Reworking a minibinder against a Tenacibaculum maritimum leucine-rich repeat protein

The starting design is an 82-residue minibinder that sets four strands against a leucine-rich repeat protein from Tenacibaculum maritimum.

Target: MKISKGILLSIDSTDIKKGVLKLPETVKQICDKVIECNDDLVKVIAPSLTQIGNDNFYVCNALTTFDAPVLTQIGNYNFHECNALTTFDAPVLTQIGNYNFRVCNA

Starting design: QRPRGSHRIIQMEDEDGRELVVVLPSPERVFVQNDGKAYPVPPEVARELVAAVESSSSEEEMKARLRELSRRFLEEEERRRQ

Here is the predicted structure of the unmutated complex.
Amino acid sequence: MKISKGILLSIDSTDIKKGVLKLPETVKQICDKVIECNDDLVKVIAPSLTQIGNDNFYVCNALTTFDAPVLTQIGNYNFHECNALTTFDAPVLTQIGNYNFRVCNA
Amino acid sequence: QRPRGSHRIIQMEDEDGRELVVVLPSPERVFVQNDGKAYPVPPEVARELVAAVESSSSEEEMKARLRELSRRFLEEEERRRQ
């Protein structure tokens, strides 16, 4: 996992442990196209994340749970084809863009 | 209390077969997404949407209530632009 000045730059397969991606408390922001998913990602815990850009969490077929208690904004095209995602805890979210949570074949 | 089945994202089709998504990230904040476009929902409509999730006896009933409430909200949004 690469982080610079609170910005998540990349993740790799070793960052997902038993289906859980837990972002360090130093991660405040995810930019565009940073997180690609695989079939192993079930849960994301992002305790300090405030912003997500565009095109993240693409085709996360096993993702059921996203927990981001301080997330205020997400951009466009996030969580595309995340067909199992039902628990989306973002209690302070104030802005979402377009084309998030798109379902193909549902 | 969480909705039945802990649903915070509810996906369905509107009456025209277009994508309709109700996003409930907290009890007080609801978004409606229709044909890809997202709309923040005012508190009075949000309470109706949350009530439909909490009080419906089946997923089919819940989705039917959400579809109708969302349709009324979206028609009012369209009227406001004219």

All structures and shifts in binding here come from computation, not from the bench.

Binder I9, V23, P25, F31 and A38 cover a hydrophobic stretch that includes target L85, F88, L93, I96 and F101. Around it, binder Q11, Q33 and G36 hydrogen-bond to the target backbone, and binder E19 forms a salt bridge with target R102. Each round makes replacements in the incumbent, the best binder so far.

1. Introduced into the binder, S26V lowers the predicted affinity. This loop serine rests against target P91, and with valine there is no reliable model of the complex. A branched side chain may fit the loop poorly. S26 stays.

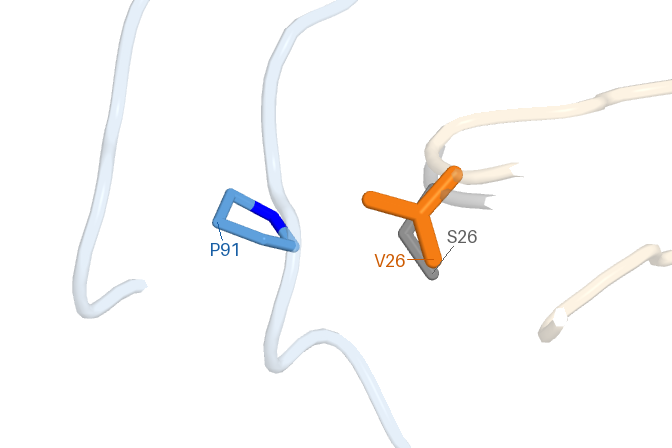
S26V beside target P91, with the old side chain in gray, the new in orange and target residues in blue. These views use one predicted model apiece and draw its polar contacts as dashes; the text goes by what most predictions agree on, which may be fewer bonds.

2. Next is F31S; relative to the incumbent, predicted binding deteriorates. On the binder's third strand, F31 lies across target L93, T94 and I96. Serine is probably too small and polar to cover that patch, and the variant cannot be placed with confidence. F31 is retained.

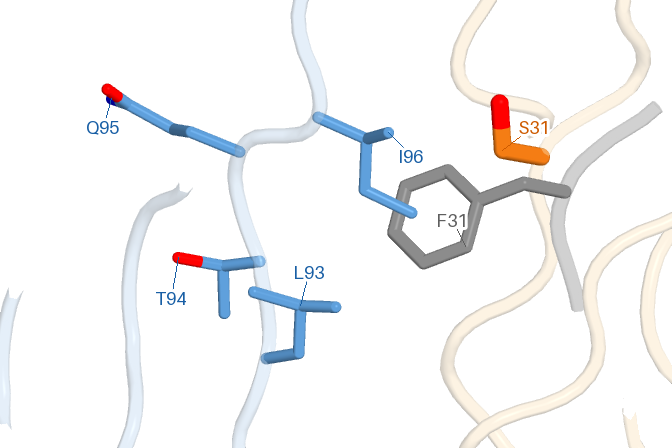
F31S with target L93, T94, Q95 and I96.

3. If I9V is made, binding is expected to be comparable. Valine, one carbon shorter, keeps this first-strand position against target F88 and F101 but no longer reaches L85. A new backbone hydrogen bond with target T86 may offset the loss. The incumbent keeps I9.

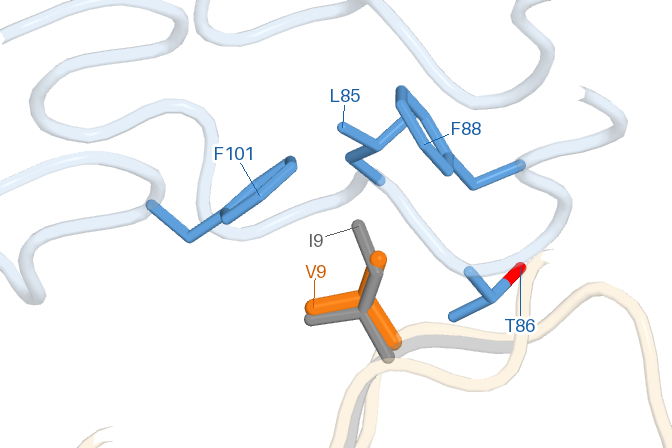
I9V with target L85, T86, F88 and F101.

4. S6D, I9E, E19Q and D35E add up to a predicted setback. No dependable pose emerges, but I9E would put a charge among target L85, F88 and F101, and E19Q removes the charge that pairs with target R102. Either seems a likelier cause than the changes at binder S6 and D35, which only graze the target. The set is dropped.

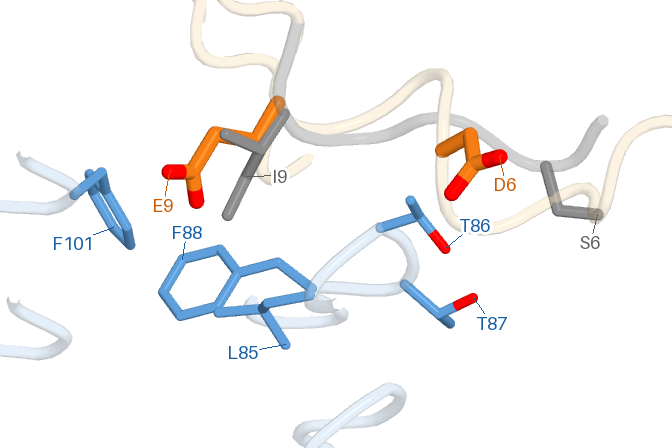
I9E and S6D laid onto the earlier design's pose, with target L85, T86, T87, F88 and F101.

5. With R2L, Q11K and R29T present, the binder's grip is predicted to hold about steady. Lysine gives up glutamine's hydrogen bond to the backbone of target F101 but lies against that residue and V103, while binder E19 gains a bond to the V103 backbone. Binder position 2 has no lasting contact, and position 29 stays marginal. None is carried forward.

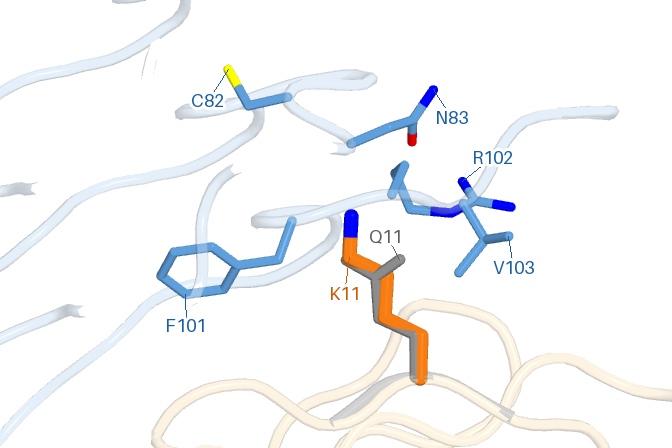
Q11K with target C82, N83, F101, R102 and V103.

6. Introduced together, Q11R, V23F, Q33E and A38T improve the predicted affinity. Binder F23 keeps valine's contacts with target F88 and F101 and extends to L93 and I96, plausibly filling the hydrophobic patch better. The long R11 trades the bond to target F101 for bonds to the backbone of C82 and L85. Binder E33 bonds to the backbone of target F101 as well as N100, and T38 exchanges alanine's contact with target I96 for a bond to the G97 backbone.

   Nearby, binder V21 now meets target F101, and binder E19 engages target V103. In return, binder P25 leaves target F88, and binder F31 leaves target L93 and T94. No single replacement can take the credit, and all four enter the new incumbent.

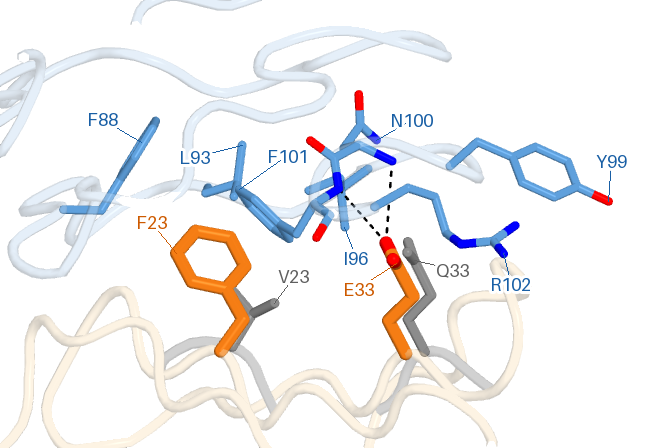
Q33E and V23F with target F88, L93, I96, Y99, N100, F101 and R102.

7. Next is V21K; against the incumbent, modelled binding deteriorates sharply. This second-strand valine sits against target F101, and the lysine variant yields no trustworthy complex. The likely cost is burying a charge in a nonpolar contact. V21 stays.

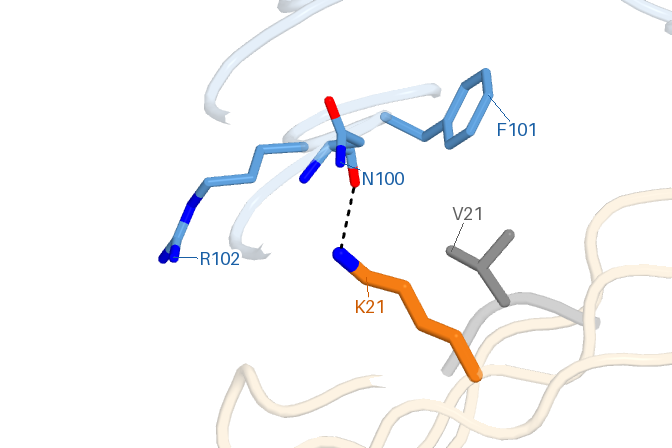
V21K with target N100, F101 and R102.

8. If R8I, E19W and T38Q are made, binding is expected to be far poorer. Binder R8 only brushes the target by now, but tryptophan cannot reproduce E19's salt bridge with target R102, and glutamine may be too long to mimic T38's bond to target G97. Without a credible pose or single replacements, the blame cannot be divided. All are discarded.

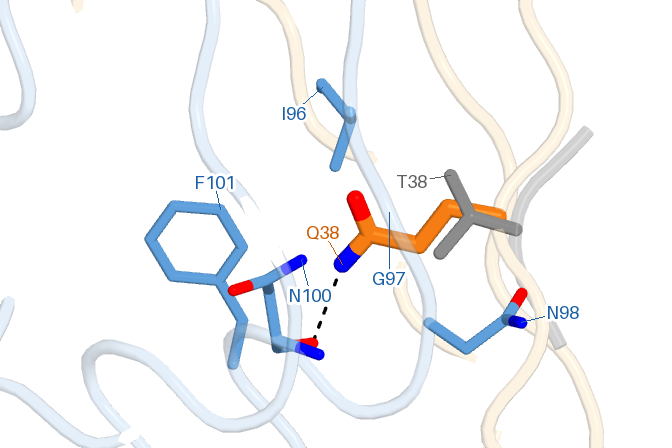
T38Q with target I96, G97, N98, N100 and F101.

9. F23P, F31Y and D35Y amount to a large predicted setback, with the binder's placement left uncertain. Proline removes the ring that spans target F88, L93, I96 and F101, and it tends to disrupt strands, so it is the main suspect. The added hydroxyl near target I96 and the extra bulk near target Y99 and R102 could also contribute. The incumbent stands.

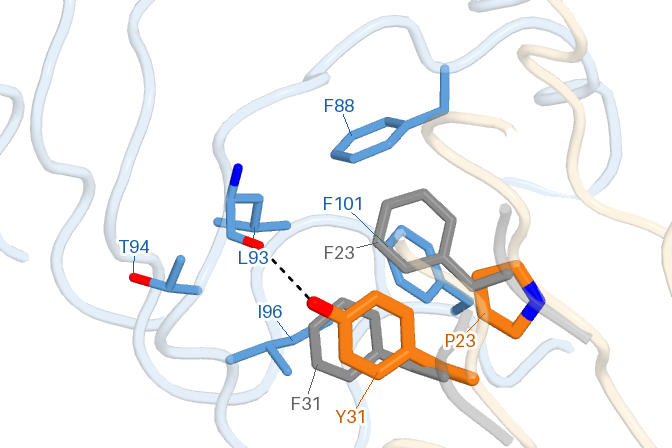
F23P and F31Y with target F88, L93, T94, I96 and F101.

10. With I9A in place, the binder's hold is predicted to loosen greatly. In the incumbent, I9 nestles among target L85, T86, F88 and F101, whereas the alanine variant finds no convincing pose. Since valine is tolerated in round 3, a lone methyl group probably leaves too much space unfilled. Alanine is rejected.

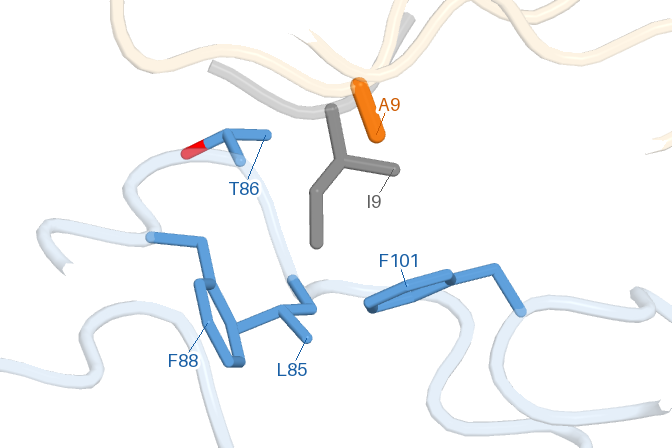
I9A with target L85, T86, F88 and F101.

11. Introduced into the binder, S57R leaves the computed affinity about the same. Neither side chain makes sustained contact with the target from this loop, which fits the result. S57 remains.

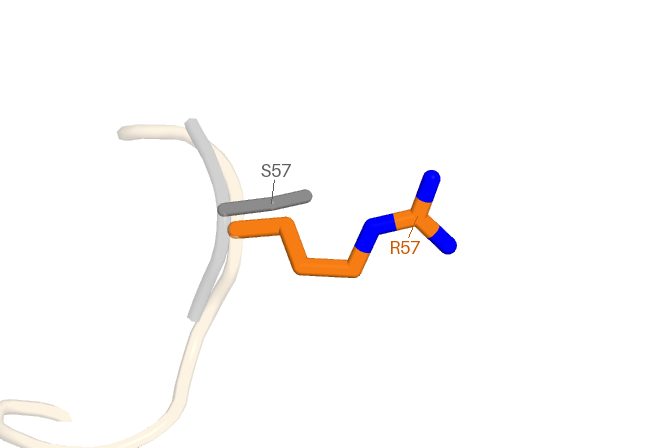
S57R, with no target residue close enough to draw.

12. Next is H7G; relative to the incumbent, predicted binding improves. Glycine keeps the backbone hydrogen bond with target F88 and loses histidine's contact with target D89. The contacts do not explain the gain, though a more flexible loop might settle more easily against the target strand. G7 joins the incumbent.

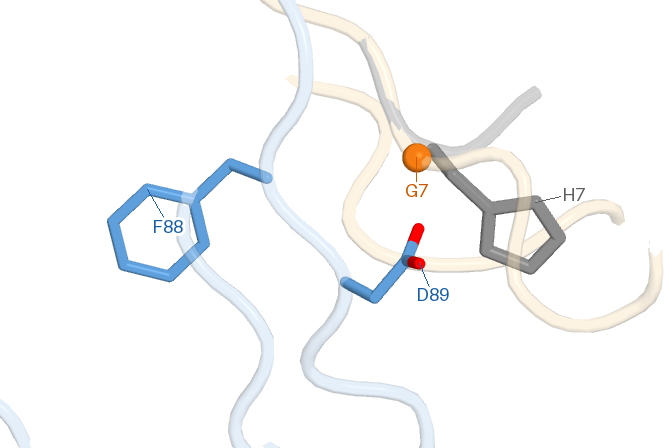
H7G with target F88 and D89.

13. If P3G, I9V and S26G are made, binding is expected to be better. Binder V9 keeps the backbone bond with target T86 and still touches T86 and F101, but gives up L85 and F88. Binder G26 only skims target P91, and position 3 has no lasting contact before or after. Losing contacts is no obvious route to a gain, so the cause remains open. All three are carried forward.

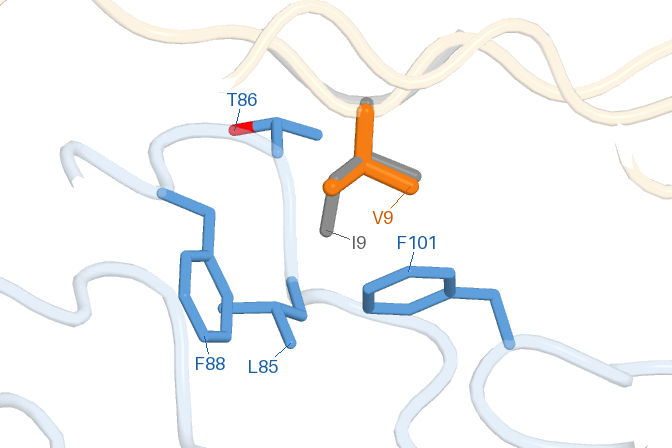
I9V among target L85, T86, F88 and F101.

14. Q1G comes out as a neutral change in predicted binding. The binder's first residue has no stable contact with the target in either form, and the incumbent keeps Q1.

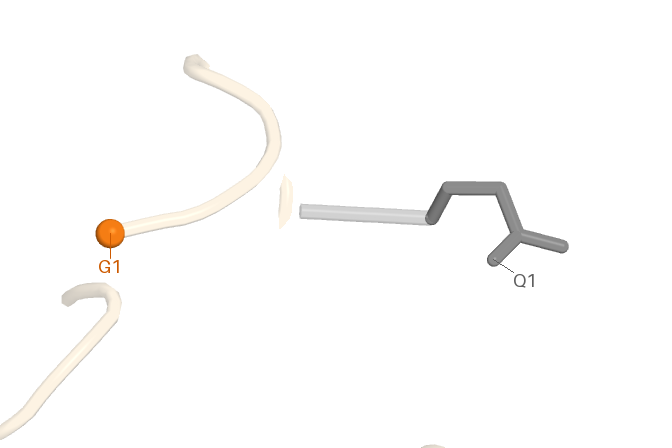
Q1G, with the old binder laid onto the new pose and no target residue near enough to draw.

15. With R8Y, R11D, P25R and E33K present, the hold is predicted to weaken severely, and no reliable pose results. Two replacements reverse charges that face the target backbone: binder R11 bonds to target C82, L85 and F101, and binder E33 to target N100 and F101. Swapping hydrogen-bond donors and acceptors probably spoils those matches. P25R also brings a charge to target A90 and L93, while binder R8 is peripheral. The effects cannot be separated, and the set is dropped.

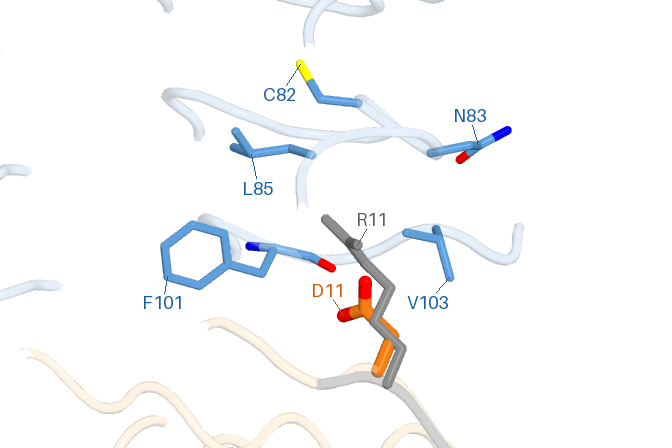
R11D laid onto the earlier design's pose, with target C82, N83, L85, F101 and V103.

16. Introduced alone, V9S greatly reduces the predicted affinity. Serine hydrogen-bonds to the backbone of target L85, but the bond with target T86 and the packing against T86 and F101 disappear. Binder D35 also loses a salt bridge with target R102. A polar contact apparently cannot substitute for nonpolar bulk here, and V9 stays.

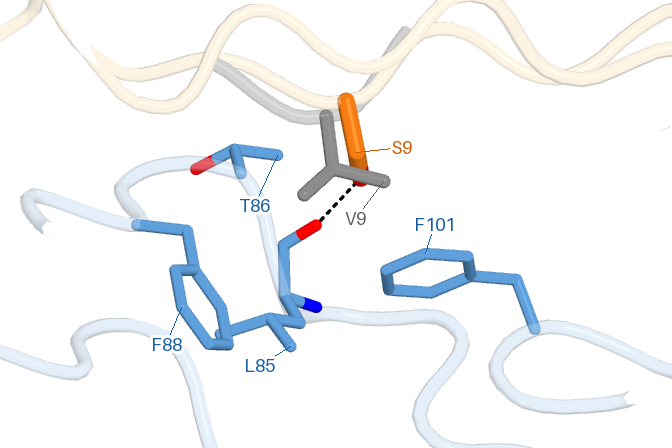
V9S with target L85, T86, F88 and F101.

The best design is the incumbent from round 13, predicted to bind far better than the start and with a confidently modelled interface. It carries P3G, H7G, I9V, Q11R, V23F, S26G, Q33E and A38T.

Final design: QRGRGSGRVIRMEDEDGRELVVFLPGPERVFVENDGKTYPVPPEVARELVAAVESSSSEEEMKARLRELSRRFLEEEERRRQ

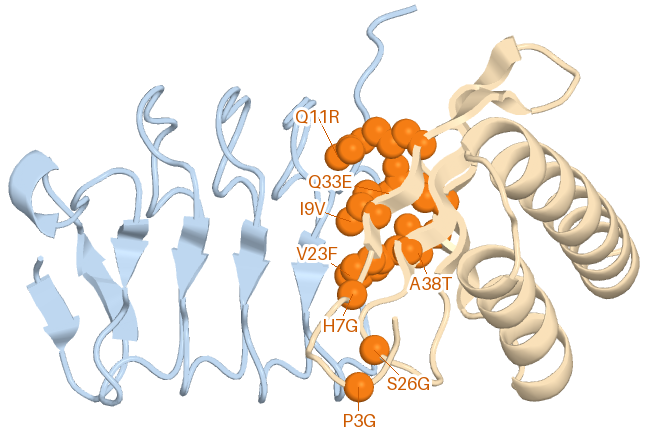
The final complex, with the target in pale blue, the binder in pale orange and side chains that differ from the start as orange spheres.

For this target, the predictions favor a nonpolar center over its F88, L93, I96 and F101. On the binder, that means valine or isoleucine at 9, valine at 21, proline at 25 and phenylalanine at 23 and 31. Around the center, they favor side chains that hydrogen-bond to the target backbone (binder R11, E33 and T38) and acids at 19 and 35 facing target R102. Support for positions 9, 21 and 31 comes from single replacements, while the rest depends on grouped changes and modelled contacts.

In the binder's loops, glycine is favored at 7 and accepted at 26, where valine fares worse. The clearest things to avoid are alanine or serine at 9, serine at 31 and lysine at 21. Proline at 23 and charge reversals at 11 and 33 are also suspect.